The target was a DUF3630 family protein from Pseudomonadota.

Target sequence: MAKTYLFLKPSELPLSASDLSAESVSPIGAEEVATCLKQALPSLAWSSPTEASGETENGWVEFSQPGEGSTRSLALRCSLRSDYSSLVQSLCDRFGWVAFDQTPMMFQPHRIPTAV

Starting nanobody sequence: DVQLVESGGGLVHPGGSLRLSCAASGRTFSIYVMGWFRQAPGKDREFVAAINWRTGSTYYADSVQGRFTISRDNDKNSVYLQMNSLKPEDTAVYYCAALSFGFGIKLDVLYEYWGRGTQVTVSS

Co-folded model of the target and the binder:
Amino acid sequence: MAKTYLFLKPSELPLSASDLSAESVSPIGAEEVATCLKQALPSLAWSSPTEASGETENGWVEFSQPGEGSTRSLALRCSLRSDYSSLVQSLCDRFGWVAFDQTPMMFQPHRIPTAV
Amino acid sequence: DVQLVESGGGLVHPGGSLRLSCAASGRTFSIYVMGWFRQAPGKDREFVAAINWRTGSTYYADSVQGRFTISRDNDKNSVYLQMNSLKPEDTAVYYCAALSFGFGIKLDVLYEYWGRGTQVTVSS
Repeated sequence: MAKTYLFLKPSELPLSASDLSAESVSPIGAEEVATCLKQALPSLAWSSPTEASGETENGWVEFSQPGEGSTRSLALRCSLRSDYSSLVQSLCDRFGWVAFDQTPMMFQPHRIPTAV
Repeated sequence: DVQLVESGGGLVHPGGSLRLSCAASGRTFSIYVMGWFRQAPGKDREFVAAINWRTGSTYYADSVQGRFTISRDNDKNSVYLQMNSLKPEDTAVYYCAALSFGFGIKLDVLYEYWGRGTQVTVSS
């Protein structure tokens, strides 16, 4: 069993989830994601330019960019048995990403997560 | 994780009908919405229709409202797109996609899982 977070690069902060549109997000390319994740989580093993996994303080993680060709999102699959909210928040804070979990809660840089 | 396989595309005359199918397999319990998108050559991918997996609520792009009907079959983990009164403008590759969220249903960037697509050609 796994839980999923989806990271987006917002065009403006703070992002309004109720007004979300194609204009609300910018591309987050594979080179950018790889640079960011190698900086933040250097122990990850990369199985392709868009897929990485490994152990973190919070537990096992699997990152991928779903979709074909260029992508506008980054997915994190992780264990239901651990709390990954601090990791997710730290990535948002550090790289200016927003993230959604499946409840959904929205994570934004330097803000307390809010229900959507 | 989740695999999506489309079928039912083909060539049809204007005014004709086609029924697209999308079979989902894998960890489908996490899906909230199943959607159809299409992309014509040289154009951006656009939303066509979606159905909430839990409630059965349906959503349509203005350009297909009244002509297309999306439905689901819970027993087969499948969704269908009945396309009636087809026009040459409907010519595109049609993609099935799955969304793990209850919002942003028309926004392709939020859909995590995608099929390979099925070609629909409407031509005399």

All structures here were predicted, and every binding outcome was inferred from them rather than measured.

Upon F101L in the binder's CDR3, the complex was predicted to form about as readily. Phenylalanine had rested against target L6, F100, D101 and Q102, and leucine kept the hydrophobic pair, L6 and F100, which apparently sufficed. A salt bridge from binder D108 to target R72 also disappeared. The starting design remained the current lead.

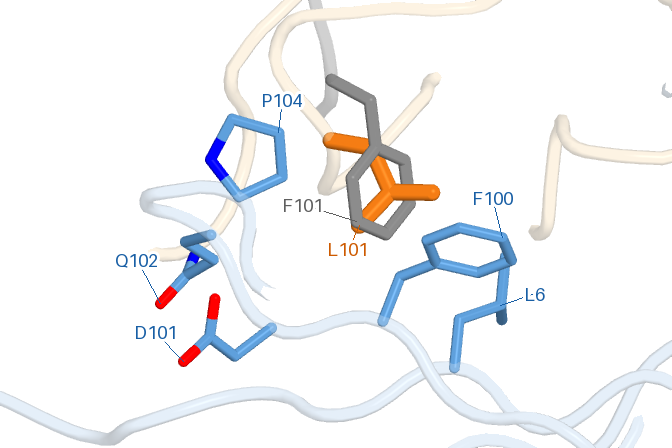
F101L beside target L6, F100, D101 and Q102, with the old side chain gray, the new one orange and target residues blue. Each close-up shows one of several predicted models, with close polar atoms joined by dashes; the discussion ignores those that don't recur across predictions.

Y32I/F103D/L107G pushed predicted binding sharply downward. Binder Y32 in CDR1 had only grazed target Q102, whereas in CDR3, F103 had covered target F100, P104 and V116, and L107 had met target L20 and S21. The candidate could not be placed reliably, plausibly because it lost two hydrophobic anchors.

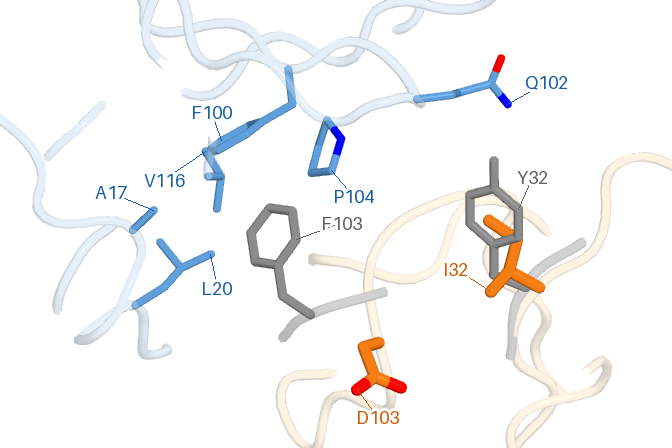
F103D and Y32I laid onto the earlier pose, near target F100, Q102, P104 and V116.

Swapping in F103E alone left a much weaker predicted binder, with no dependable pose. A carboxylate probably could not replace the ring against nonpolar target F100, P104 and V116, since burying an unpaired charge is costly.

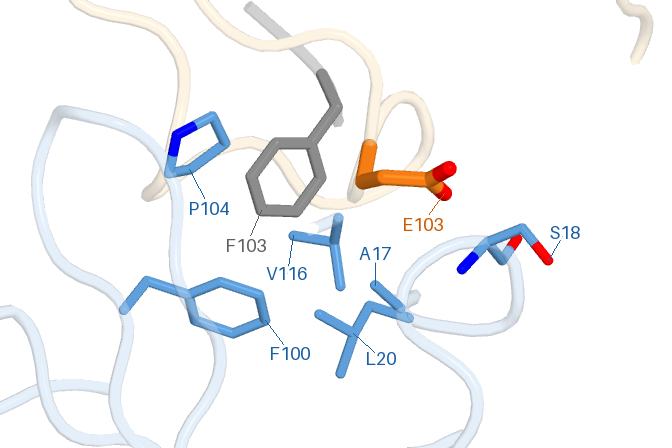
F103E near target L20, F100, P104 and V116.

Upon E112D in CDR3, the modelled complex formed more readily, and this candidate became the current lead. Glutamate had brushed target T4, L6, P66 and A75, while the shorter aspartate made no lasting contact. The binder shifted, bringing its K106 onto target S21 and its L107 onto target V25, while its F29 and F101 lost contacts. The gain may have come from this repositioning.

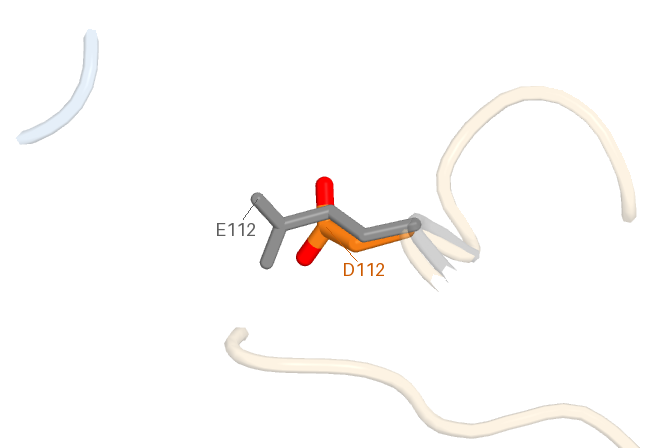
E112D, with the earlier binder laid onto the new pose.

V109Y in CDR3 moved predicted binding upward and was carried forward. Valine had touched target L8, R72 and S73. Tyrosine kept the first two, reached target S21 and V25, and hydrogen-bonded to the S21 backbone, suggesting that a long ring with a polar tip suited this partly polar patch. The pose shifted again, returning binder F101 to target L6, F100 and D101.

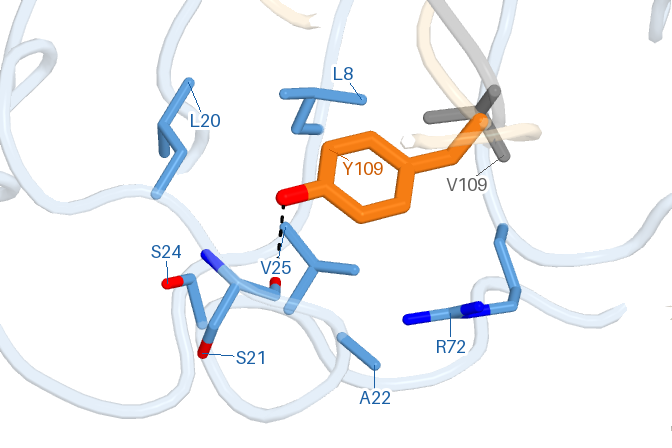
V109Y among target L8, S21, V25 and R72.

Introducing L107M/D108S/Y109H made the nanobody a far weaker binder in the prediction. These CDR3 mutations altered the leucine against target L20, the aspartate paired with target R72 and the tyrosine bonded to target S21. No reliable pose emerged, and their effects could not be separated.

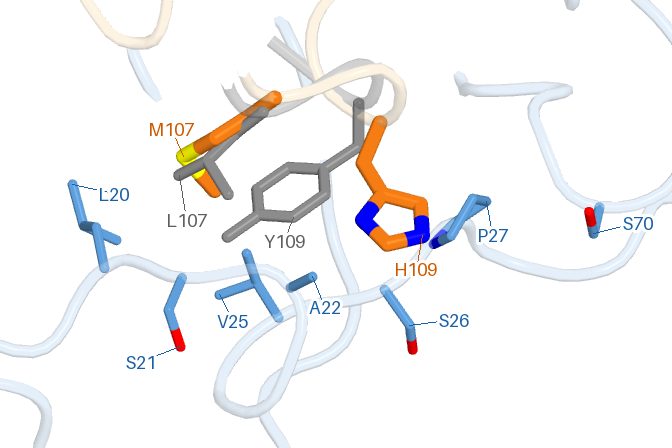
Y109H and L107M near target L20, S21, A22 and V25.

With F103G/Y109A/D112L, the computed complex formed far less readily. Glycine gave up the ring's hold on target L20, F100, P104 and V116. Alanine lost target L8, S21 and V25, though its backbone bonded to target S73. In the shifted pose, leucine touched target P66 and lacked aspartate's backbone hydrogen bond to target R77. Removing both aromatic rings was the likeliest cause.

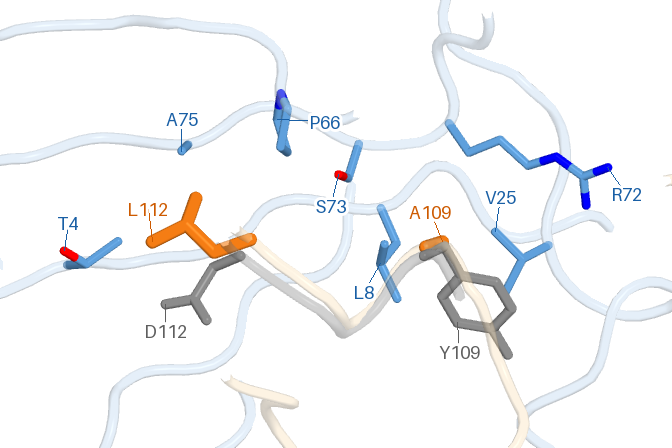
Y109A and D112L near target L8, P66, R72 and S73.

F101Y drove predicted binding steeply downward. Phenylalanine had sat against target L6, F100, D101 and Q102, and the tyrosine candidate had no trustworthy pose. Perhaps the added hydroxyl did not fit the way this particular lead sat on the target.

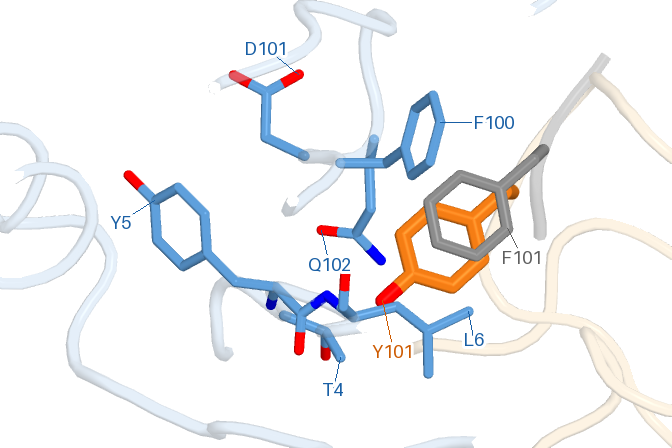
F101Y beside target L6, F100, D101 and Q102.

Swapping in D108W/D112T/Y113H gave a much weaker modelled binder. Tryptophan lay against target R72 but could not reproduce the salt bridge. The other two CDR3 mutations lost their hydrogen bonds to target R77, along with the tyrosine's packing there. These losses may together have outweighed a new salt bridge from binder D1 to target R77.

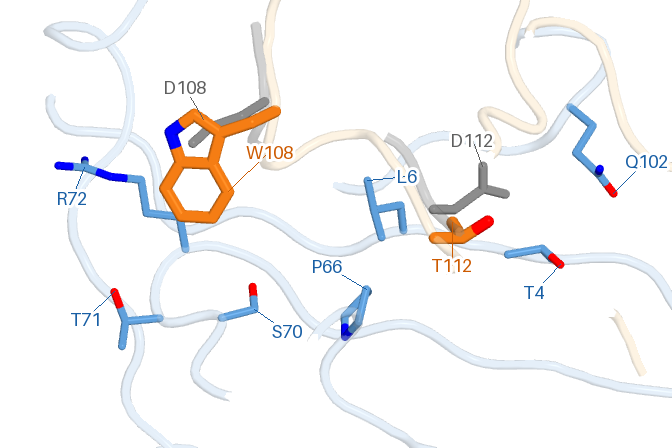
D112T and D108W near target T4, L6, P66 and R72.

Upon R27L/F101Y/D112L, the complex was predicted to form more readily, and all three mutations entered the current lead. Binder position 27 in CDR1 let go of target M1, and Y101 settled on target F100 and P104. Binder L112 packed against target T4 and L6, while the hydrogen bonds from positions 112 and 113 to target R77 vanished. Covering that strand with leucine may have helped, and the tyrosine that had been harmful alone was tolerated in this company.

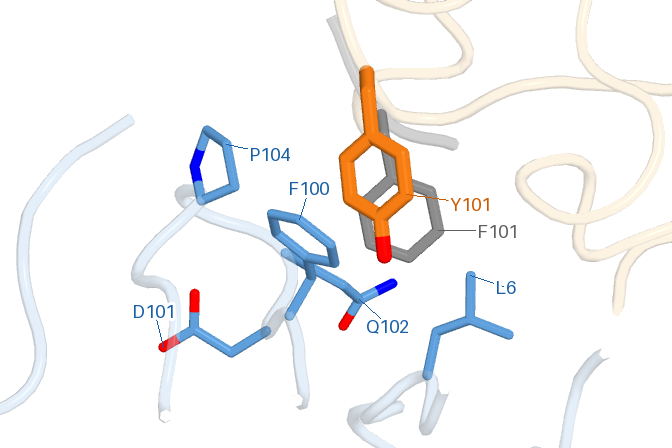
F101Y near target L6, F100, D101 and P104.

F29S in CDR1 moved predicted binding essentially nowhere and was not kept. Neither side chain held a stable contact with the target, so there was probably little to lose.

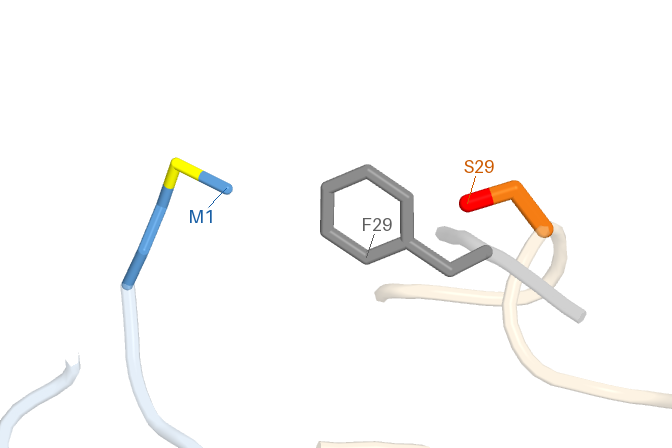
F29S near target M1.

Introducing F29S/Y101K/Y109A left a far weaker predicted binder. Serine again made no lasting contact, lysine only skimmed target F100 where tyrosine had packed, and alanine lost target S21 and V25, including the S21 hydrogen bond. Since F29S alone had been neutral, the loss of one or both tyrosines was probably responsible.

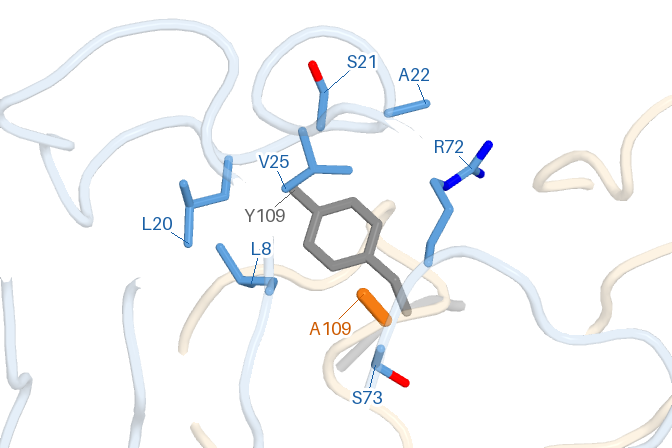
Y109A among target L8, S21, V25, R72 and S73.

With Y101F, the modelled complex formed about as readily, and the current lead kept tyrosine. Both rings lay on target F100 and P104. The hydroxyl therefore seemed dispensable here, suggesting that the earlier gain had come from R27L, D112L or both.

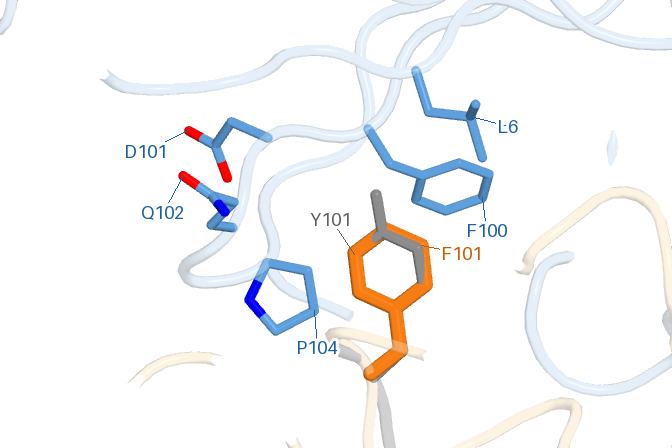
Y101F beside target F100, D101 and P104.

F29S/L99G/Y113F pushed computed binding upward, and the candidate became the current lead. Binder positions 29 and 99 had no persistent target contact before or after, and either ring at 113 merely grazed target T4 and Q102. Elsewhere, binder S30 and S100 gained hydrogen bonds to target Q102. Glycine in CDR3 may have let the loops settle differently, but no single mutation could be credited.

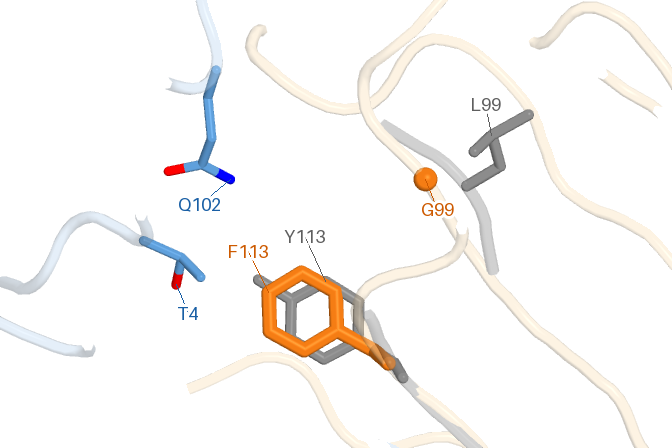
Y113F and L99G near target T4 and Q102.

Swapping in F103L/Y109Q/Y111F produced a much weaker predicted binder that could not be placed with confidence. Binder F103 had covered target A17, L20, F100 and V116, and Y109 had spanned target L8, S21, V25 and R72, while Y111 scarcely reached target P66. Losing the two well-packed rings probably mattered most.

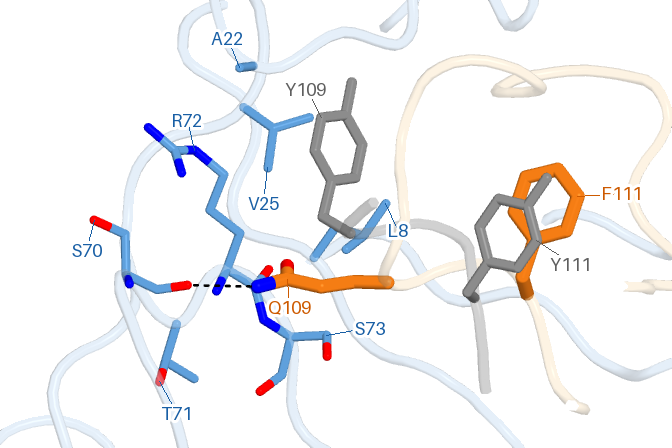
Y109Q and Y111F near target L8, V25, S70 and R72.

Upon Y101V, the complex was predicted to form far less readily. Valine kept target P104 but lost target F100 and the hydrogen bond that tyrosine now made to the target D101 backbone. Binder S100 also lost its bond to target Q102. Because leucine and phenylalanine had served in earlier leads, valine's short reach seemed a likelier cause than the missing hydroxyl.

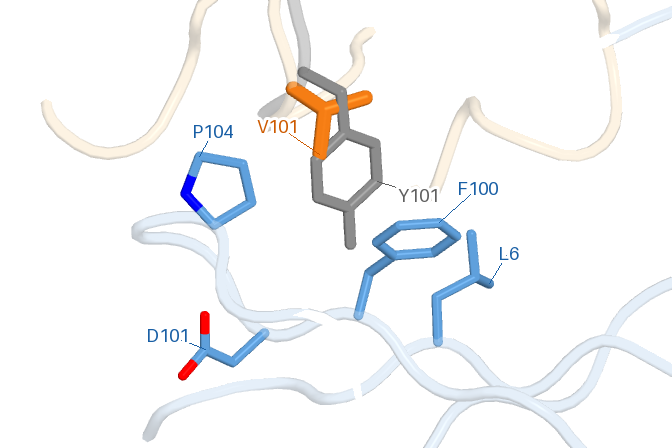
Y101V beside target F100, D101 and P104.

L107G sent predicted binding sharply downward. Leucine had leaned on target L20 and S21, and glycine had no side chain to do so. A new hydrogen bond from binder Y109 to the target A22 backbone evidently did not offset the lost packing and possibly looser loop.

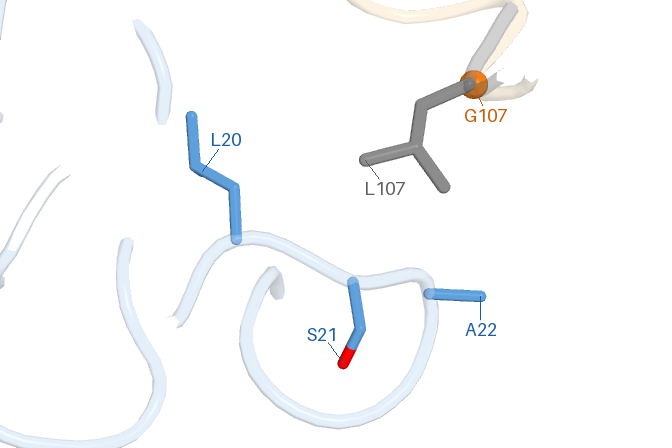
L107G near target L20, S21 and A22.

The best design overall carried R27L/F29S/L99G/F101Y/V109Y/E112L/Y113F. It was predicted to bind far better than the start, with a confidently modelled interface.

Final sequence: DVQLVESGGGLVHPGGSLRLSCAASGLTSSIYVMGWFRQAPGKDREFVAAINWRTGSTYYADSVQGRFTISRDNDKNSVYLQMNSLKPEDTAVYYCAAGSYGFGIKLDYLYLFWGRGTQVTVSS

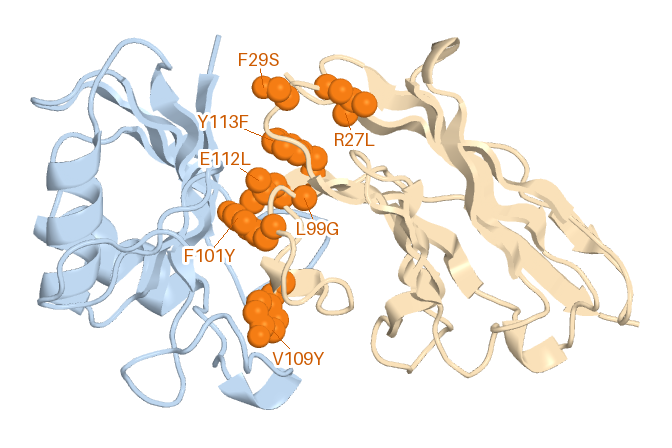
The whole final complex, with the target pale blue, the binder pale orange and side chains that differ from the start as orange spheres.

The predictions favored a binder whose CDR3 laid large hydrophobic side chains across the target. They favored phenylalanine at 103 against target A17, L20, F100 and V116, leucine at 107 against target L20 and S21, and tyrosine at 109 to reach target V25 and bond to the S21 backbone. Position 101 appeared to need a hydrophobic side chain long enough to reach target F100, with tyrosine acceptable only in some backgrounds. In the best model, binder L110 and L112 added packing on target L20 and on target T4 and L6, respectively. Polar support came from binder S30 and S100 at target Q102 and from framework D1 at target R77.

The predictions disfavored an acidic residue at binder position 103, glycine at 107 and valine at 101, as well as every combination tried that removed the tyrosine at 109.